Engineer: The site on this barstar (barnase inhibitor) domain-containing protein from Kytococcus mixes leucines and an isoleucine with aspartates and glutamates. How does a 71-residue minibinder cover the oily side chains while satisfying the acids beside them?

The target sequence: MAPPQQVRRDVGASGHHGGMSTPRFPVAAFLESDEPLAVVPLAEAEEAAAGARIADWAVALGASPDGSSVRTLQAGLAESLDLPGNAATNLDALADTLRDLPDRAEGGAGTLLVWTPAEGLGLEDDGLGTLLQLLLDVVDDIGRARLAVLVASDTVARQIEEDEA

The starting binder: SLSTRDHLFKFFFRRAVEKLVALERAGRADPERNPEARAQVREIRAGLRFVRGRPKLRRKFVAFLEELAAE

Backbone model:
């Protein structure tokens, strides 16, 4: 006799309405984890940010629509977050100002930076790779309780999914 | 399974090794003479430090290197 593989008590809710079985990014679980950075498809970024706010995390939205170089990616991030002028042109200044980013919140559980780099950039892009490493260093420096990062990128999300296979 | 950070560092490590190999083939791999070669050596050393004390992750990095060497 095969055991039932599902608990009927809540199955109707799980298969309801969202008949599309694509799992949503579990932002609440991520925020409770010790993971400094996660990657989501573009379509899931807005819902994840909303979920973070519900969990009492401040959300900072960063964007780098011009991905032609590390400098344009950096400038986009600095400008979209309104970081001091040196942050747009000097990587050490960017890191320093990002370490202060959580100070903008006047309370709450922490700060979630949601960064949307230019479309089409994968992990092989030197500029994207440099900034991802910088973001990981910043989180390590100031602590996961103060800052976590969510990167919204279809390309990087696919690369990570493929690497898991 | 690997965390997102582990996946990222695996990619960064692979890329640094591939770039250094390309520089070696071009005769430009001496880190004392070529800043790019120096940068790649630094990244490779960082990856090796990242996996130190993490035997499951180290085995995945080693398996990756063996796959690259077989090509």
């Amino acid at each position: 006799m095969a055991p039932p593989q599902q608990v009927r008590r809540d199955v109707g809710a799980s298969g309801h309405h969202g008949g599309m079985s694509t799992p949503r990014f579990p932002v609440a679980a991520f925020l409770e984890s010790d993971e400094p950075l996660a990657v989501v498809p573009l379509a899931e970024a807005e819902e994840a940010a909303a979920g973070a706010r519900i969990a009492d995390w401040a959300v900072a939205l960063g964007a780098s629509p011009d991905g032609s170089s590390v400098r344009t990616l950096q400038a986009g991030l600095a400008e979209s977050l309104d970081l001091p002028g040196n942050a747009a042109t000097n990587l050490d200044a960017l890191a320093d100002t990002l370490r202060d980013l959580p100070d903008r919140a006047e309370g709450g559980a922490g700060t979630l930076l949601v960064w949307t780099p230019a479309e089409g950039l994968g992990l092989e892009d030197d500029g994207l790779g440099t900034l991802l490493q910088l973001l990981l260093d910043v989180v390590d420096d100031i602590g996961r309780a103060r800052l976590a990062v969510l990167v919204a990128s279809d390309t990087v999300a696919r690369q990570i999914e493929e690497d898991e296979a | 399974s690997l965390s997102t950070r582990d996946h990222l560092f695996k990619f960064f490590f692979r890329r640094a090794v591939e770039k250094l190999v390309a520089l070696e083939r071009a005769g430009r791999a001496d880190p004392e003479r070529n800043p790019e070669a120096r940068a790649q050596v630094r990244e490779i050393r960082a990856g090796l430090r990242f996996v130190r004390g993490r035997p499951k992750l180290r085995r995945k990095f080693v398996a990756f290197l063996e796959e690259l060497a077989a090509e």

Analyst: Its first helix lies across target Leu123, Leu132, Leu136 and Ile160, and forms salt bridges to target Asp126, Asp140 and Asp163. All structures and outcomes here are computed predictions, with no binding measurements behind them.

Engineer: Take His7Tyr with Phe12His. Binder His7 rests against target Ile160, Asp163 and Glu164, hydrogen bonding to Asp163, while Phe12 covers target Gly129, Leu132 and Gln133.

Analyst: The pair is predicted to be severely damaging, and the starting design stays. No reliable binding arrangement emerges. Either a lost hydrogen bond or a more polar ring over Leu132 could be responsible.

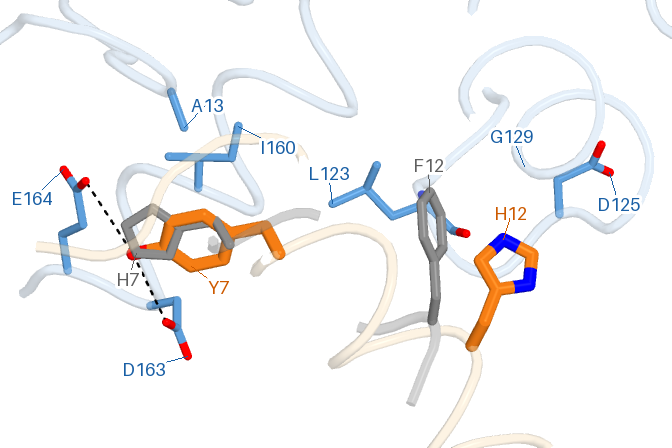
His7Tyr and Phe12His near target Gly129, Ile160, Asp163 and Glu164, with old side chains gray, new ones orange and target residues blue. These views use one predicted model apiece and draw its polar contacts as dashes; the text goes by what most predictions agree on, which may be fewer bonds.

Engineer: What about Lys10Tyr? Binder Lys10 forms a salt bridge with target Asp163.

Analyst: Predicted affinity rises, making this the best design so far. Tyr10 lies against Asp163, and Lys60, on the binder's third helix, takes over the salt bridge. The binder probably gains ring packing while still balancing the acid's charge.

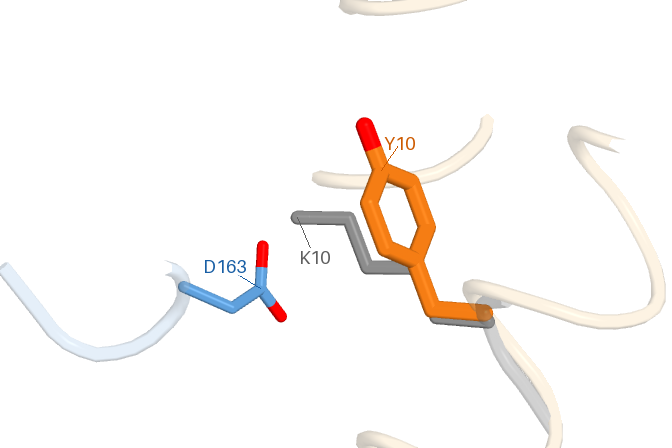
Lys10Tyr beside target Asp163.

Engineer: Binder Phe11 reaches both target Leu123 and Asp163. How does Phe11Gln fare?

Analyst: It is inferior by the score, so Phe11 stays. Glutamine still meets Leu123 but loses Asp163. A flexible, polar side chain presumably fills the space between them less well than a broad ring.

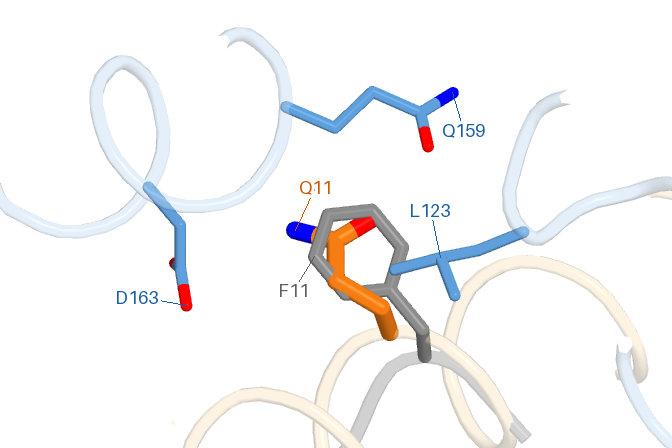
Phe11Gln with target Leu123, Gln159 and Asp163.

Engineer: On the binder's second helix, Glu43 hydrogen bonds to target Gln133. What does Glu43Arg do?

Analyst: It is predicted to be tolerated, with no clear gain, and is not adopted. The arginine gives up that bond and only grazes target Thr130, which suggests the bond contributes little.

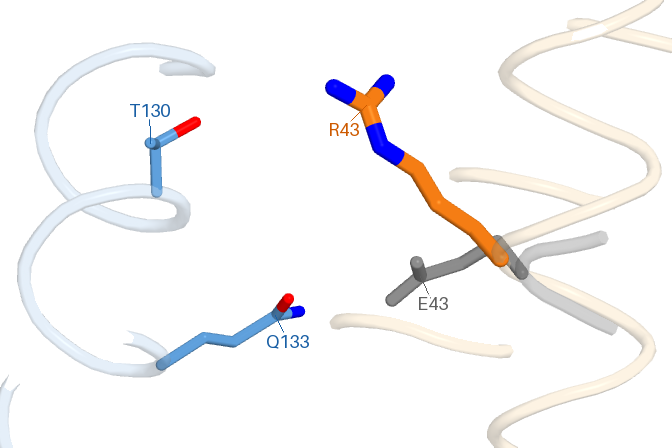
Glu43Arg near target Thr130 and Gln133.

Engineer: Consider Ser3Gln with Leu8Arg. Binder Ser3, in a loop, brushes target Glu35, and Leu8 sits against target Leu123.

Analyst: This variant is predicted to bind far more weakly and is dropped. The binder has no dependable placement. Pushing a charge into a hydrophobic contact is the likelier cause, though the two changes are not separated.

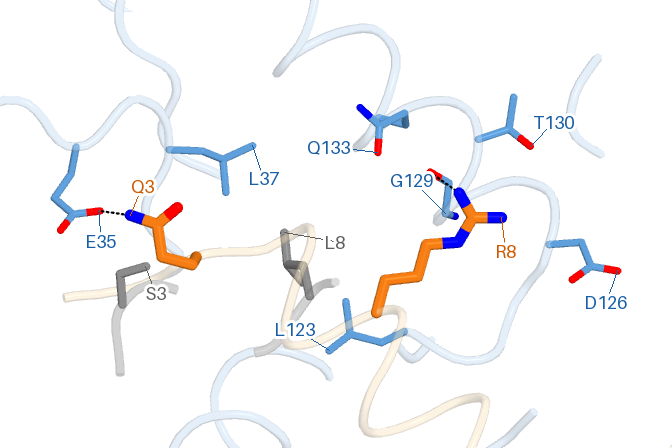
Leu8Arg and Ser3Gln with target Glu35, Leu37 and Leu123.

Engineer: And Lys60Leu? In the best design so far, binder Lys60 pairs with target Asp163.

Analyst: Predicted affinity falls sharply, so the lysine remains. Leu60 makes no lasting contact with the target, and a new contact between binder Leu8 and target Leu136 does not compensate. With tyrosine at position 10, removing Lys60 probably leaves Asp163 covered but without a positive partner.

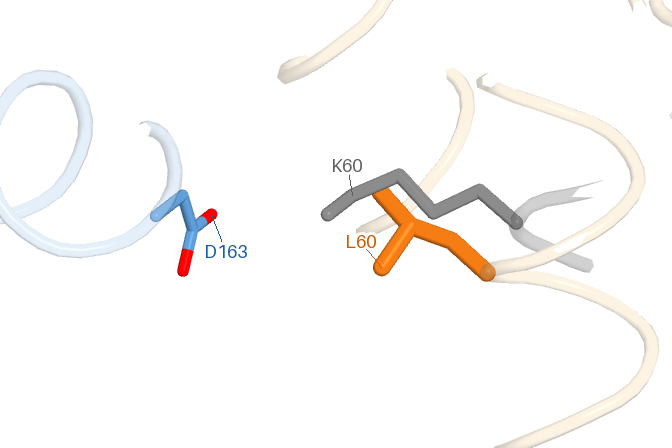
Lys60Leu near target Asp163.

Engineer: Leu8Val shortens the binder side chain that meets target Leu123. What follows?

Analyst: The variant is predicted to bind more weakly, and Leu8 is retained. Valine only skims target Leu123 and Leu136, and the hydrogen bond from binder Glu43 to target Gln133 disappears. Being hydrophobic seems insufficient here without leucine's reach.

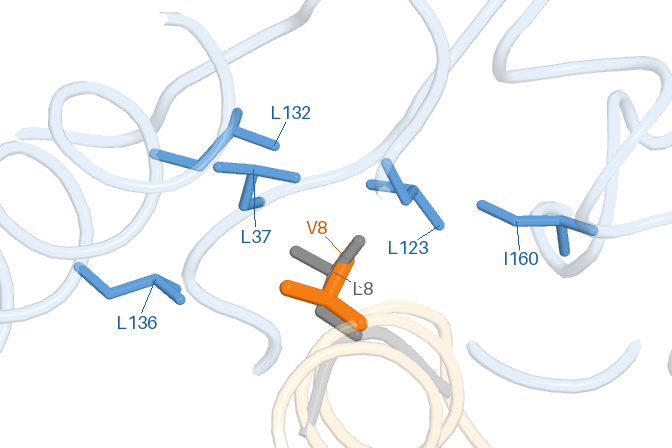
Leu8Val among target Leu123, Leu132 and Leu136.

Engineer: What of Arg15Asn with Arg58Gln? Binder Arg15 lies along target Glu124 and forms a salt bridge with Asp126. Arg58, on the third helix, has no persistent target contact.

Analyst: Together they are predicted to be advantageous, and both enter the best design so far. Asn15 stays against Glu124 without the salt bridge, and Gln58 remains clear of the target. Binder Arg5 also loses its contact with target Pro36, and Phe9 loosens from target Leu136. These contacts do not explain the gain, and neither change can take the credit alone.

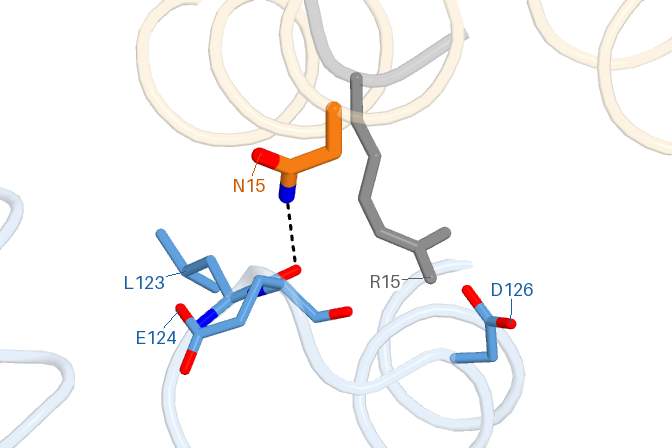
Arg15Asn beside target Leu123, Glu124 and Asp126.

Engineer: Suppose we combine Thr4Leu and Phe12Tyr. Binder Thr4 touches target Leu37, and Phe12 still covers target Gly129, Leu132 and Gln133.

Analyst: That is far inferior by the score, and neither is kept. Leu4 reaches target Leu37, Ala38 and Leu123. Tyr12 hydrogen bonds to the backbone of target Gly129 and Thr130 but leaves Leu132 and Gln133. The binder shifts, pulling its Leu8 off target Leu123 and its Tyr10 and Phe11 off target Asp163. The new contacts apparently cost more than they supply, though either change could drive the move.

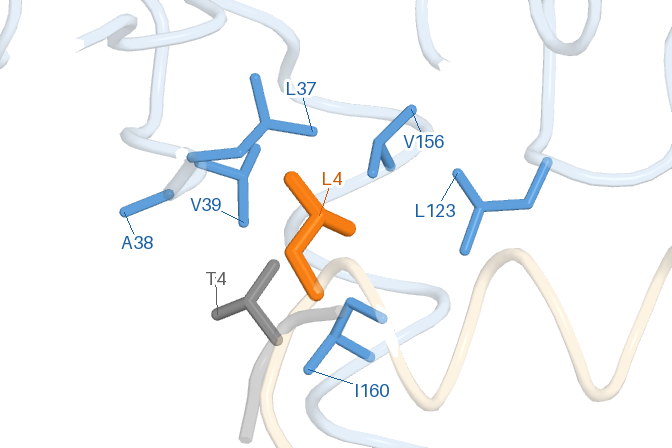
Thr4Leu with target Leu37, Ala38 and Leu123.

Engineer: How about Thr4Phe with Glu43Lys? The binder's threonine meets target Leu37, and its glutamate hydrogen bonds to target Gln133.

Analyst: Predicted affinity falls steeply, and the pair is discarded. Phe4 nestles among target Leu37, Val39, Leu123, Leu132, Leu136 and Ile160, and Lys43 forms a salt bridge with target Asp126. But the binder moves, and its Phe12 trades target Leu132 and Gln133 for Glu124. Bulk at position 4 may displace the helix, although neither variant there isolates that effect.

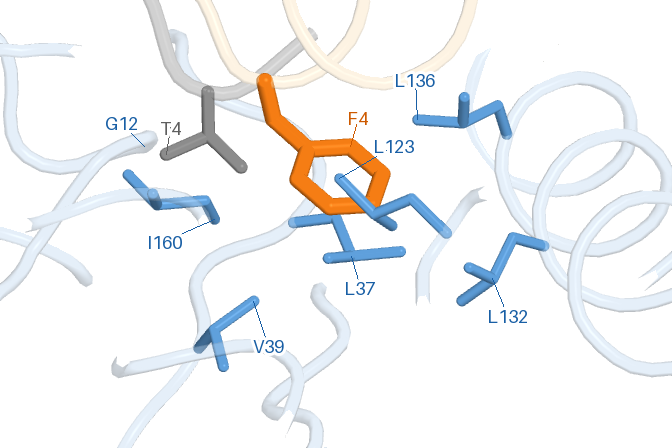
Thr4Phe among target Leu37, Val39, Leu123, Leu132, Leu136 and Ile160.

Engineer: Binder Ser3 makes only glancing contact with target Glu35. Does Ser3Asn matter?

Analyst: It is essentially level by the score, so serine stays. Asn3 rests against Glu35 and hydrogen bonds to it, and binder Phe9 regains target Leu136. A hydrogen bond at the rim competes with water, which may be why it brings so little.

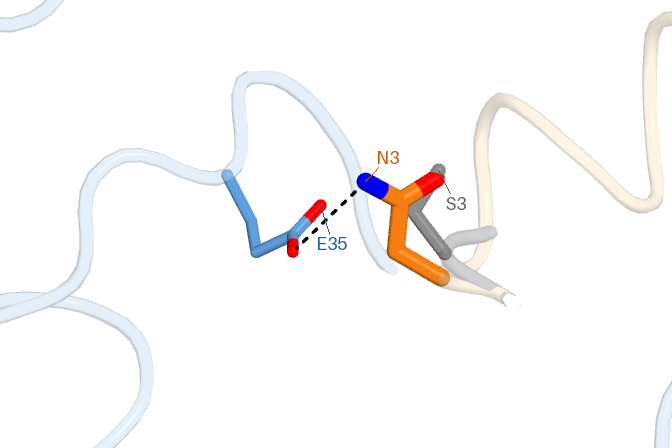
Ser3Asn beside target Glu35.

Engineer: And Phe9Tyr? Binder Phe9 only brushes target Leu136 in the best design so far.

Analyst: The change is predicted to be tolerated, but offers no advantage and is left out. Tyr9 lightly touches target Gln133 and Leu136. The ring seems peripheral enough to accommodate a hydroxyl.

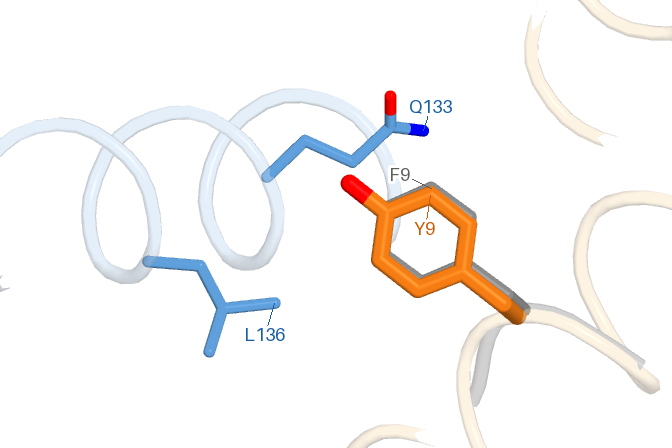
Phe9Tyr near target Gln133 and Leu136.

Engineer: What happens with His7Trp? Binder His7 contacts target Ile160, Asp163 and Glu164, with its hydrogen bond going to Asp163.

Analyst: The variant is predicted to bind much more weakly, so histidine is retained. Tryptophan touches the same residues, but its hydrogen bond goes to Glu164, while binder Arg5 regains target Pro36. Histidine's compact ring and its bond to Asp163 probably matter, which would also fit the earlier variant containing Tyr7.

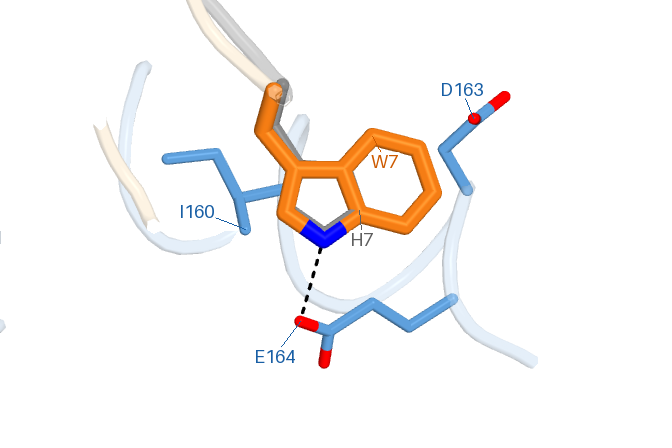
His7Trp against target Ile160, Asp163 and Glu164.

Engineer: Phe12Glu puts an acid where the binder's ring covers target Gly129, Leu132 and Gln133. What is the result?

Analyst: It is predicted to be highly damaging and is not kept. Glu12 scarcely reaches Gly129. Binder Leu8 slides from target Leu123 to Leu132, and the bond between binder Glu43 and target Gln133 goes. New hydrogen bonds from binder Thr4 and His7 do not make up for this. The patch appears to want a nonpolar ring, consistent with the histidine and tyrosine variants, although those carry other changes too.

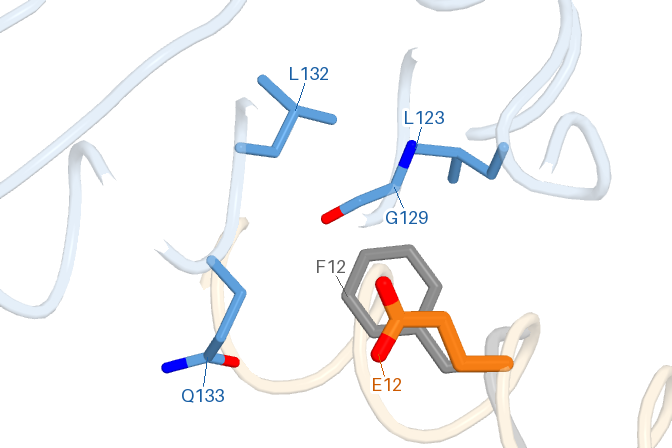
Phe12Glu with target Gly129, Leu132 and Gln133.

Engineer: Take Glu43Arg again, now on the binder carrying Asn15 and Gln58. Its Glu43 still hydrogen bonds to target Gln133.

Analyst: Here it is superior by the score and becomes the best design so far. Arg43 lies against target Asp126 and forms a salt bridge with it, and binder Gln40 adds a hydrogen bond to the same acid. In the earlier background, binder Arg15 already pairs with Asp126. Replacing it plausibly makes room for Arg43, so a change's value can depend on its neighbours.

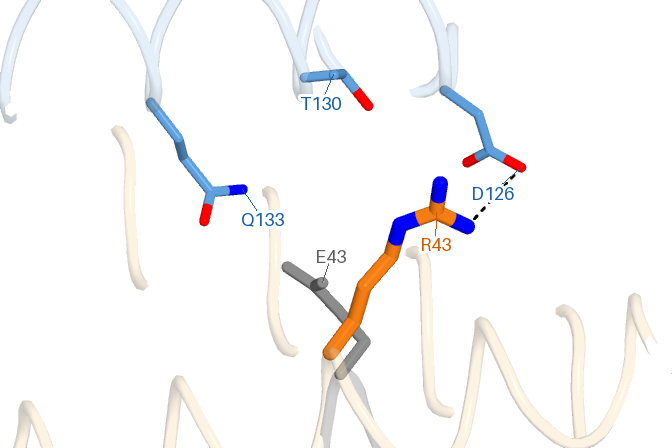
Glu43Arg with target Asp126, Thr130 and Gln133.

Engineer: What about Arg5Trp with His7Pro? Binder Arg5 touches target Leu136 and forms a salt bridge with Asp140. His7 keeps its place against target Ile160, Asp163 and Glu164.

Analyst: Predicted affinity falls a long way, and both changes are rejected. No trustworthy complex emerges. Tryptophan cannot form the salt bridge, and proline removes histidine's hydrogen bond and may distort the helix, so either could be to blame.

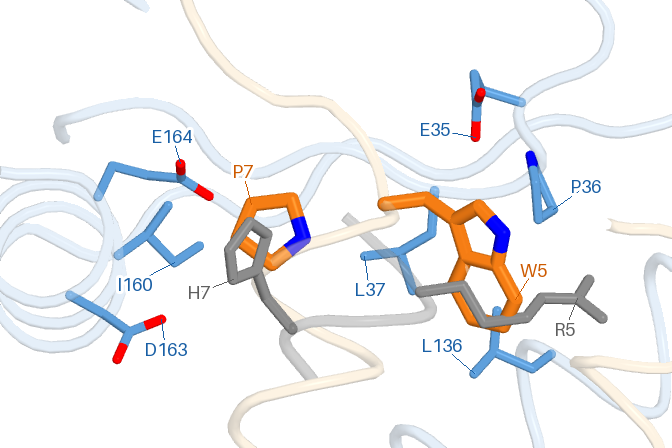
Arg5Trp and His7Pro with target Leu136, Ile160, Asp163 and Glu164.

Engineer: Which design comes out best overall?

Analyst: The one carrying Lys10Tyr, Arg15Asn, Glu43Arg and Arg58Gln. It is far superior to the start by the score, and its interface is predicted with confidence.

Its sequence: SLSTRDHLFYFFFRNAVEKLVALERAGRADPERNPEARAQVRRIRAGLRFVRGRPKLQRKFVAFLEELAAE

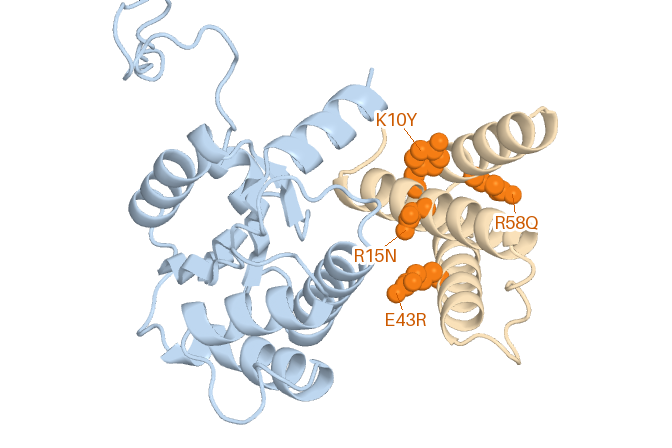
The whole final complex, with the target pale blue, the binder pale orange and side chains that differ from the start as orange spheres.

Engineer: So what does this target want from a binder?

Analyst: The predictions favor a hydrophobic face on the first helix, with binder Leu8 and Phe11 against target Leu123, and Phe12 over target Gly129, Leu132 and Gln133. Around it, they favor partners for the acids. Target Asp163 takes a hydrogen bond from binder His7, ring packing from Tyr10 and a salt bridge from Lys60. Target Asp126 pairs with binder Lys19 and Arg43, supported by hydrogen bonds from Asn15 and Gln40. Binder Arg5 pairs with target Asp140, though its contribution is never isolated.

Binder positions 3 and 9 accept conservative changes. The predictions argue against shortening Leu8, putting polar or charged groups at positions 8, 11 or 12, enlarging His7, or leaving target Asp163 without a positive partner. They also suggest, less firmly, avoiding bulk at binder position 4, where added contacts come with a displaced binder.